The target is poly(A) polymerase from Lachnospiraceae, possibly a single domain of it: MKINKITNAQEFFKVVDDCKGRVELLTGEGDRLNLKSKLCQFMSMTQIFSRADELHLEIVASEEEDLQKICKYLMKYEDM

The starting binder is a nanobody of 125 residues: QVQLQESGGGLVQAGGSLRLSCTTSGFTSSIRLMSWFRQAPGEEREFVGAIHVVFGSPYYADSVKGRFTISRDNAKNTFYLQMNSLKTEDTAVYYCAAVTNPYDFDGFKDDYDYWGQGTQVTVSS

Here is the predicted structure of the unmutated complex.
Amino acid sequence: MKINKITNAQEFFKVVDDCKGRVELLTGEGDRLNLKSKLCQFMSMTQIFSRADELHLEIVASEEEDLQKICKYLMKYEDM
Amino acid sequence: QVQLQESGGGLVQAGGSLRLSCTTSGFTSSIRLMSWFRQAPGEEREFVGAIHVVFGSPYYADSVKGRFTISRDNAKNTFYLQMNSLKTEDTAVYYCAAVTNPYDFDGFKDDYDYWGQGTQVTVSS
């Protein structure tokens, strides 16, 4: 699922933390990050998400219910 | 293969500044995250900080926050550690280390695929 912008990283991560399976961030450069990992806790995800369109960020979830949950959040509160 | 070479170490007085360089060569496009570690005599290697090559968002160990800055020069395949307000406790051999797959990275030394040989930093009072 391609994302253009996430403006509230804290609220987004609450949705991710409520997911049952893996939730991953993909970049256009081929990077793959586990959004539940400590790396994402260490980095300034607000800055990264503000560049979502530039970095060609995509969200992938292993469980369909998790993807639907993320998609609902993004459609309701973000520009998706 | 990737090769890492540190430079810029030396003797500096407490309160002073020093900039270390980590020059990368070989398959440098495989490097996704670069970190600095340090090791004082008789101690384990200690994480200092890291930077992701795409995101550019560095993070630091609490002991160096506000004093050390990590940056990258893509054109020169070089990563920097700017060390300000140096203390005698900062005396150590400093290493750069590279991660090719940061998926579950947590900052521990076993996440790293490549290491430099180290450069000595000595802070005198």

The target site combines strands carrying Asp31, Arg32, Leu33 and Asn34 with a largely helical region carrying the hydrophobic Leu39, Phe42, Met43 and Ile48 and the charged Lys38, Arg51 and Glu54. Numbering is sequential along each chain and follows no antibody scheme.

All structures are computed, and all outcomes come from comparing predicted interfaces, with nothing measured. Each mutant is made from the best design so far, called the parent sequence.

## Mutant 1

Problem: Is Y59I, in CDR2, predicted to leave binding better or worse?

Solution: Neither; it looks about equal. The nanobody has no reliable placement on the target with either tyrosine or isoleucine, so contacts cannot be compared. The parent sequence stays.

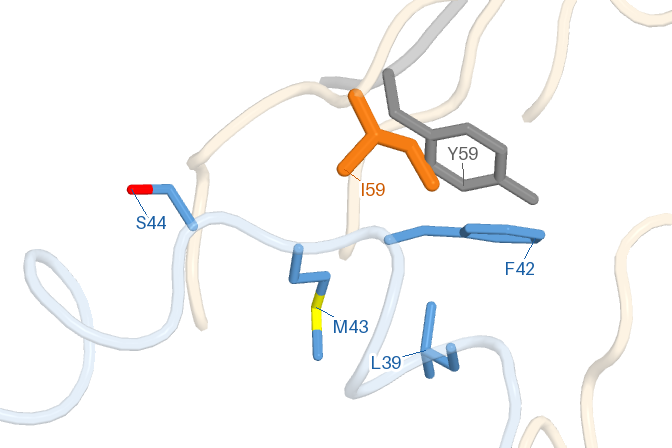
Y59I near target Leu39, Phe42 and Met43, with the old side chain gray, the new one orange and target residues blue. Dashes in these pictures mark polar contacts in a single prediction; a bond that most other predictions lack is treated as absent in the text.

## Mutant 2

Problem: In which direction does V54R, in CDR2, push predicted binding?

Solution: Downward. A compact hydrophobic side chain becomes long and positively charged, but neither version docks convincingly enough to show why that hurts.

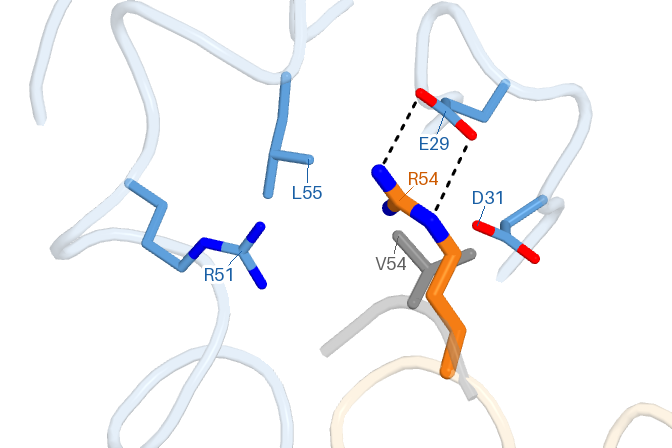
V54R with target Glu29, Asp31, Arg51 and Leu55.

## Mutant 3

Problem: What should we expect of binding with S57T in CDR2 and Y103T in CDR3?

Solution: It is likely impaired. One mutation adds a methyl group and the other removes an aromatic ring. With both placements uncertain, this mutant alone cannot separate their effects.

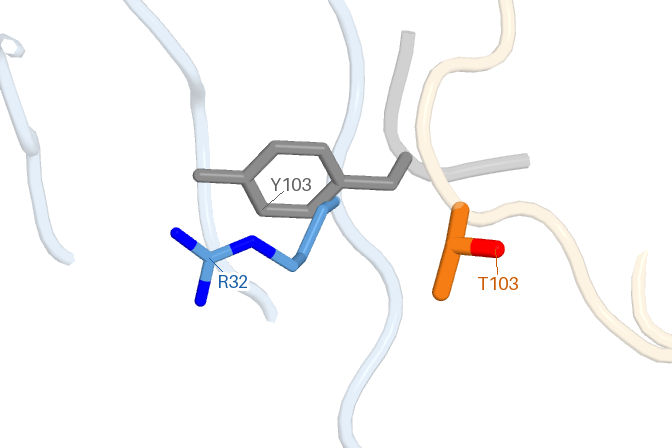
Y103T beside target Arg32, with the old binder laid onto the new pose.

## Mutant 4

Problem: Is modelled complex formation favored or disfavored by H52K, in CDR2?

Solution: Disfavored. A flexible, charged chain replaces the histidine ring, and there are no trustworthy contacts to explain the loss.

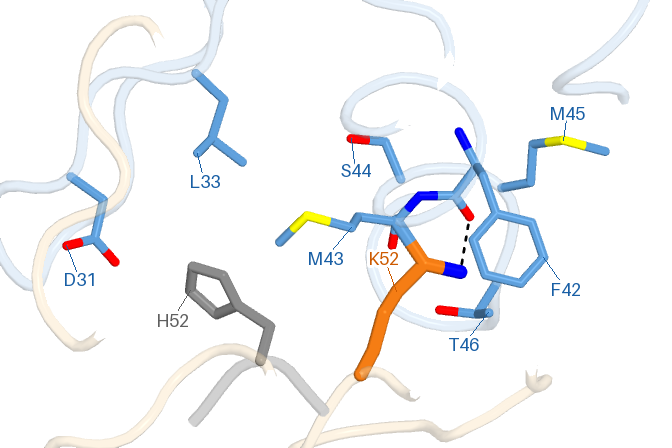
H52K with target residues including Asp31, Leu33, Phe42 and Met43.

## Mutant 5

Problem: Does S57T alone make the nanobody a weaker predicted binder?

Solution: No, binding is about unchanged, and the mutation is not kept. This mutant can be placed on the target, but its Thr57 only grazes target Ser44 and Gln47. By inference, Y103T was the costly part of mutant 3, at least in that setting.

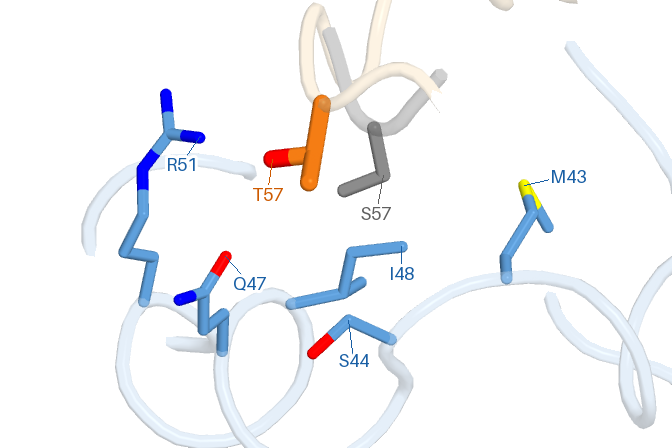
S57T with target Met43, Ser44, Gln47, Ile48 and Arg51.

## Mutant 6

Problem: Do F55Y in CDR2 and D106N in CDR3 leave computed binding better or worse?

Solution: Worse. One adds a hydroxyl to a hydrophobic ring and the other removes a negative charge. Neither is tested alone, and no dependable structure points to a cause.

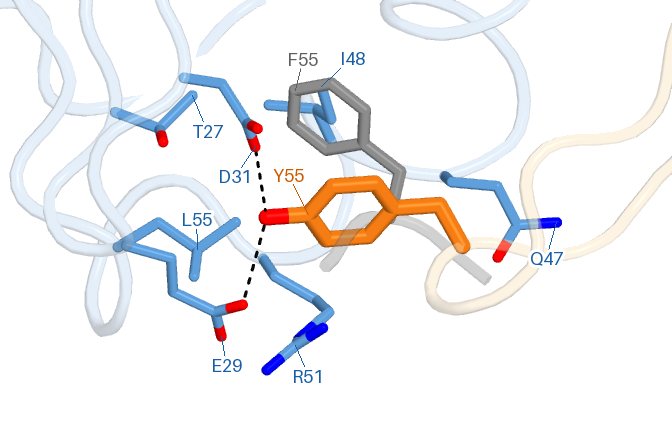
F55Y with target residues including Thr27, Ile48, Arg51 and Leu55.

## Mutant 7

Problem: Which way does G56R, in CDR2, move predicted binding?

Solution: Upward, and G56R joins the parent sequence. The nanobody now takes a defined position, although Arg56 makes no consistent contact with the target. Replacing the flexible glycine may restrict the loop to a useful shape, but the contacts do not establish this.

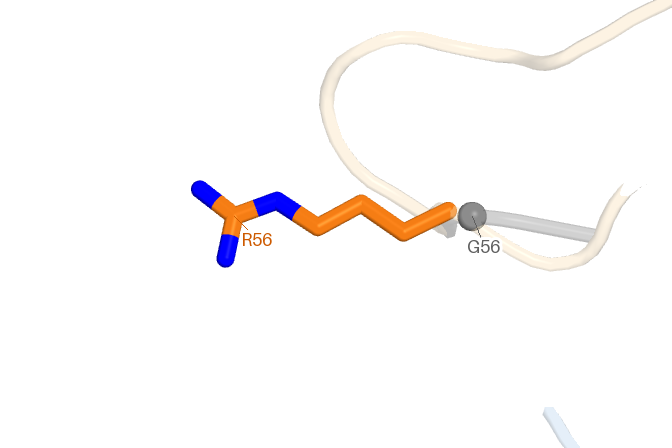
G56R, with no target residue close enough to be drawn.

## Mutant 8

Problem: What is the expected binding outcome of D104S with D106R, both in CDR3?

Solution: Likely much impaired. In the parent sequence, Asp104 hydrogen-bonds to target Asn34, while Asp106 brushes target Lys38 and Phe42. The mutant loses its defined placement. Removing two negative charges and adding a positive one near a target lysine is plausibly unfavorable.

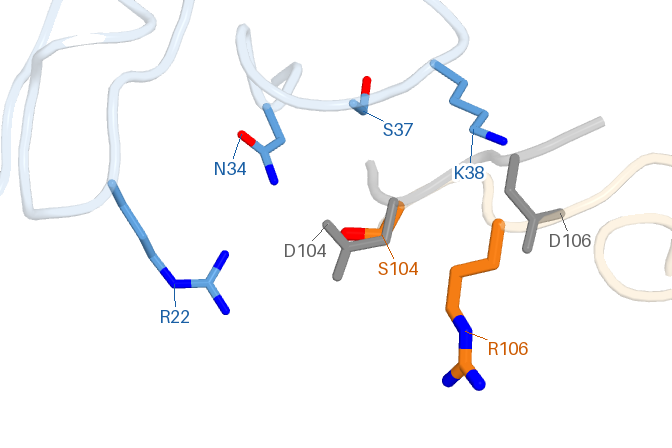
D104S and D106R overlaid on the parent pose, with target Arg22, Asn34, Ser37 and Lys38.

## Mutant 9

Problem: Do V54L in CDR2 and F105D in CDR3 favor or disfavor the predicted complex?

Solution: They strongly disfavor it. Binder Val54 rests against target Asp31, while binder Phe105 lies against target Leu39 and Phe42 and shares a backbone hydrogen bond with Leu39. The mutant has no settled position. A carboxylate would suit that hydrophobic patch poorly, but the larger leucine may also contribute.

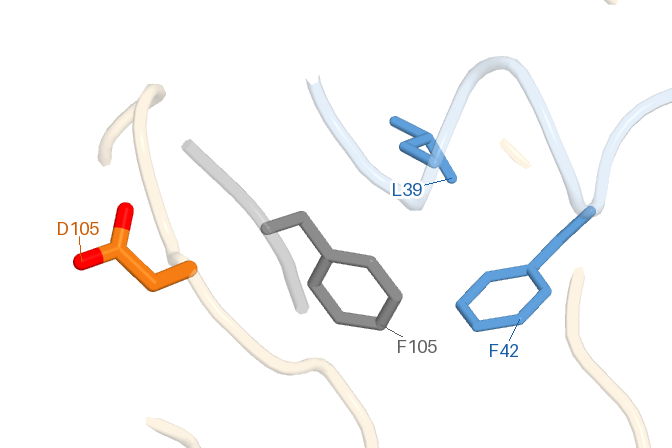
F105D overlaid on the parent pose, with target Leu39 and Phe42.

## Mutant 10

Problem: Does D104S alone weaken predicted binding?

Solution: Yes. The mutant no longer docks reliably, perhaps because serine, shorter and uncharged, cannot reproduce the aspartate's hydrogen bond to target Asn34. The loss is smaller than in mutant 8, suggesting that D106R did further harm there.

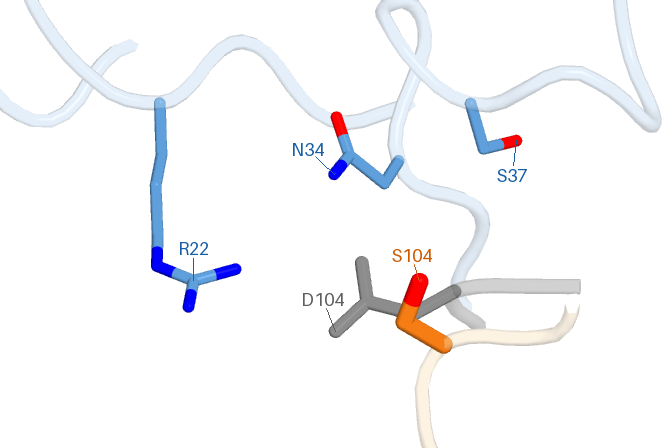
D104S overlaid on the parent pose, with target Arg22, Asn34 and Ser37.

## Mutant 11

Problem: With Arg56 now in the binder, does V54R leave modelled binding better or worse?

Solution: Far worse. Valine fits against target Asp31, whereas arginine leaves the placement uncertain. We might expect a salt bridge to that aspartate, yet arginine has now lost in two backgrounds. There may be too little room for it.

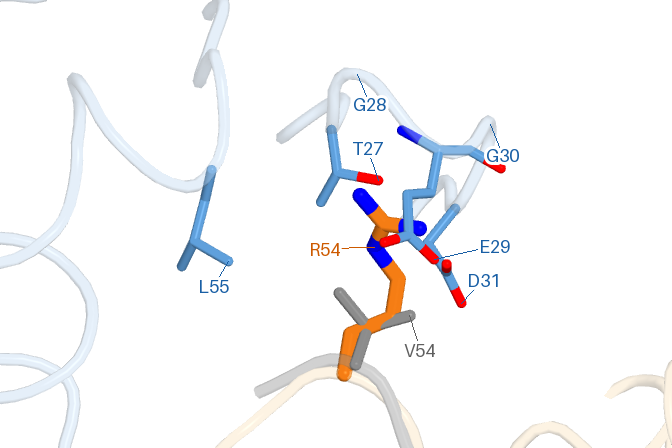
V54R overlaid on the parent pose, with target residues including Thr27, Glu29, Asp31 and Leu55.

## Mutant 12

Problem: In which direction does F55E, in CDR2, push computed binding?

Solution: Downward. Binder Phe55 nestles among target Leu25, Thr27, Leu33, Met43, Ile48 and Leu55, and its backbone hydrogen-bonds to target Arg51. With glutamate, no convincing complex emerges. This mostly hydrophobic pocket probably cannot repay the cost of stripping water from a charge.

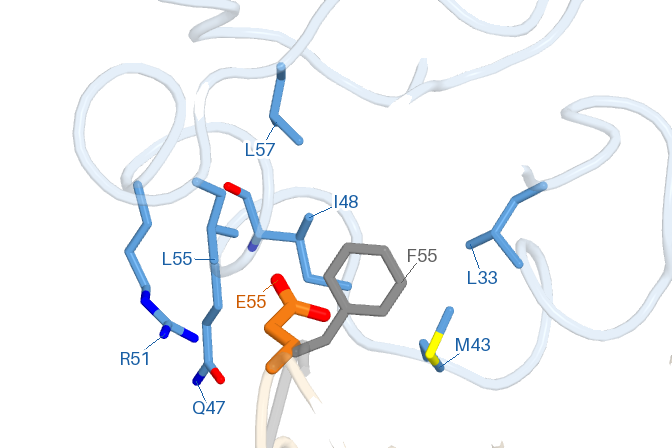
F55E overlaid on the parent pose, with target residues including Leu33, Met43, Ile48 and Arg51.

## Mutant 13

Problem: How is binding expected to fare with D106L, in CDR3?

Solution: It is likely much impaired. Binder Asp106 only skims target Lys38 and Phe42, yet leucine unsettles the whole placement. Such light contact does not explain so large a loss. Attraction to Lys38 or an effect on loop shape may matter, and either would fit the losses in the double mutants carrying D106N and D106R.

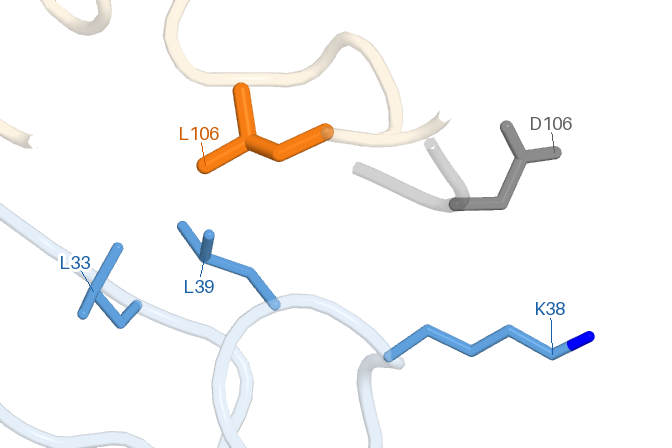
D106L overlaid on the parent pose, with target Leu33, Lys38 and Leu39.

## Mutant 14

Problem: Is predicted complex formation favored or disfavored by Y103R with G107Y, both in CDR3?

Solution: Disfavored. Binder Tyr103 lies across target Glu24, Arg32, Leu33 and Asn34, hydrogen-bonds to Arg22 and Glu24, and pairs backbones with Asn34. Binder Gly107 just reaches target Phe42. The mutant cannot be placed reliably. Repulsion from the target's arginines or crowding at position 107 could be responsible.

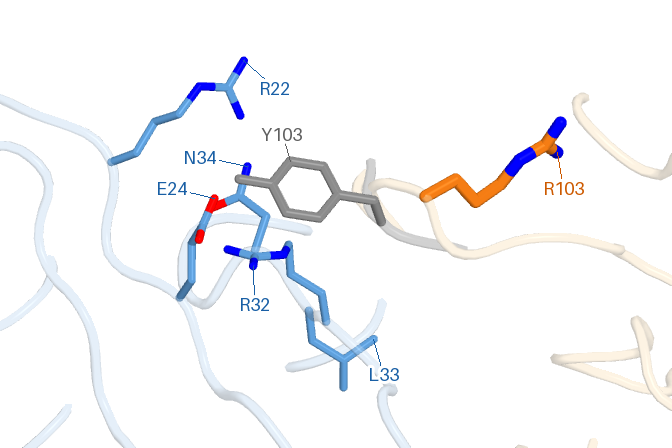
Y103R overlaid on the parent pose, with target Arg22, Glu24, Arg32, Leu33 and Asn34.

## Mutant 15

Problem: Do Y103T and G107P together make the nanobody a weaker predicted binder?

Solution: No, a far stronger one, and both enter the parent sequence. Thr103 gives up the hydrogen bonds to target Arg22 and Glu24 but gains one to the backbone of target Arg32. It still lies against target Arg32 and Leu33 and pairs backbones with Asn34. Pro107 presses on target Leu39, whereas glycine only grazed Phe42.

Elsewhere, binder His52 and Phe55 gain contact with target Asp31, and the Val54 backbone bonds to target Arg51. Binder Phe55 leaves target Leu55, and binder Tyr59 leaves target Leu39 and Met43.

Threonine suits an extended strand, and proline may stiffen the loop. Neither earns the credit alone, especially since Y103T was part of a loss in mutant 3.

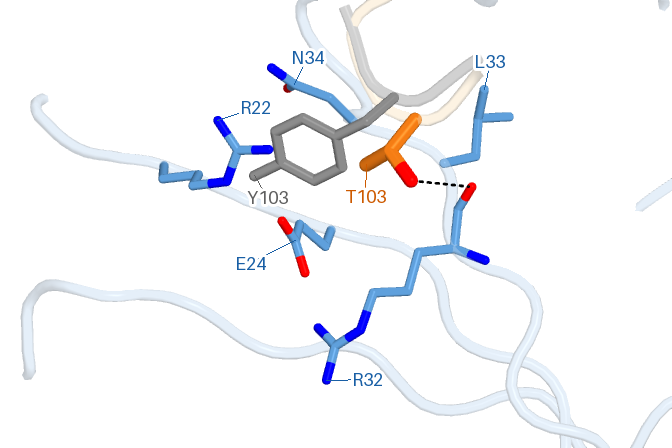
Y103T with target Arg22, Glu24, Arg32, Leu33 and Asn34.

## Mutant 16

Problem: Does V54G leave predicted binding better or worse than in the parent sequence?

Solution: Better, and it is carried forward. Valine's packing against target Asp31 and backbone bond to Arg51 give way to faint contact with target Thr27, Asp31 and Leu55. The gains appear nearby: binder His52 reaches target Met43, Phe55 reaches target Leu57, and Arg56 forms a salt bridge with target Glu54, although Ser57 loses target Met43. Glycine may let CDR2 settle more snugly, consistent with the losses in every mutant with a larger residue here.

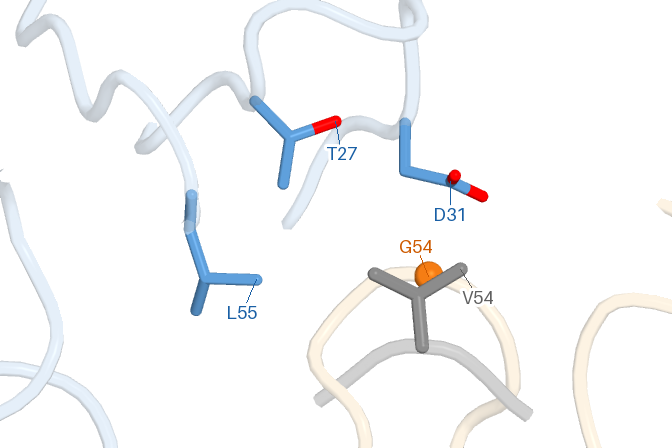
V54G with target Thr27, Asp31 and Leu55.

## Mutant 17

Problem: Which way does H52Q move modelled binding?

Solution: Sharply downward. Binder His52 sits against target Asp31 and Met43, and with glutamine the docking becomes uncertain. Since lysine also lost here, the flat ring may provide a fit that flexible polar chains cannot.

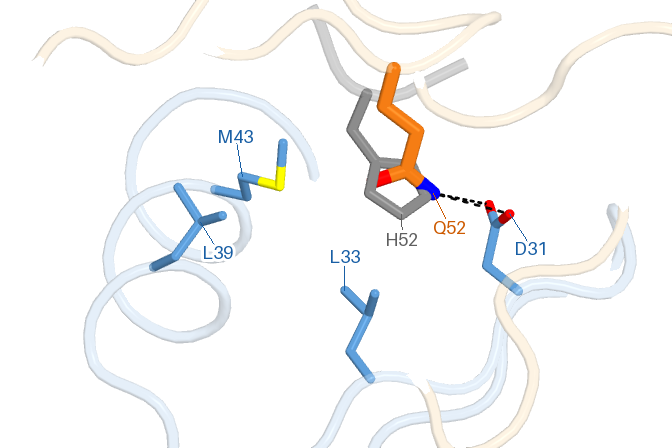
H52Q with target Asp31, Leu33, Leu39 and Met43.

## What the target wants

The best design is mutant 16, which carries V54G, G56R, Y103T and G107P and is predicted to bind far better than the start, with a confidently modelled interface.

Its sequence is: QVQLQESGGGLVQAGGSLRLSCTTSGFTSSIRLMSWFRQAPGEEREFVGAIHVGFRSPYYADSVKGRFTISRDNAKNTFYLQMNSLKTEDTAVYYCAAVTNPTDFDPFKDDYDYWGQGTQVTVSS

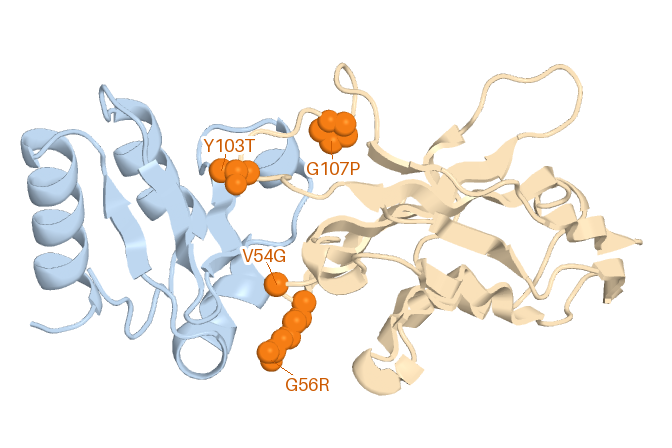
The whole final complex, with the target pale blue, the binder pale orange and side chains that differ from the start as orange spheres.

In CDR2, the predictions favor a hydrophobic ring at position 55, filling the pocket lined by target Leu25, Leu33, Met43, Ile48 and Leu57. Around it they favor histidine at 52, glycine at 54 and arginine at 56, which pairs with target Glu54.

In CDR3, they favor threonine at 103, running along the target's strand, in combination with proline at 107, against target Lys38, Leu39 and Phe42. Aspartate is preferred both at 104, where it bonds to target Arg22 and Asn34, and at 106, beside target Lys38.

The modelled interface also uses binder Leu33, Tyr59 and Phe108 to cover the patch around target Leu39 and Phe42. Binder Phe105 pairs backbones with that leucine, and Arg32 of CDR1 forms a salt bridge with target Asp31. The separate value of these contacts is not established.

The predictions disfavor charge in the hydrophobic pocket, bulk at binder position 54, flexible substitutes for His52 and the loss of either Asp104 or Asp106.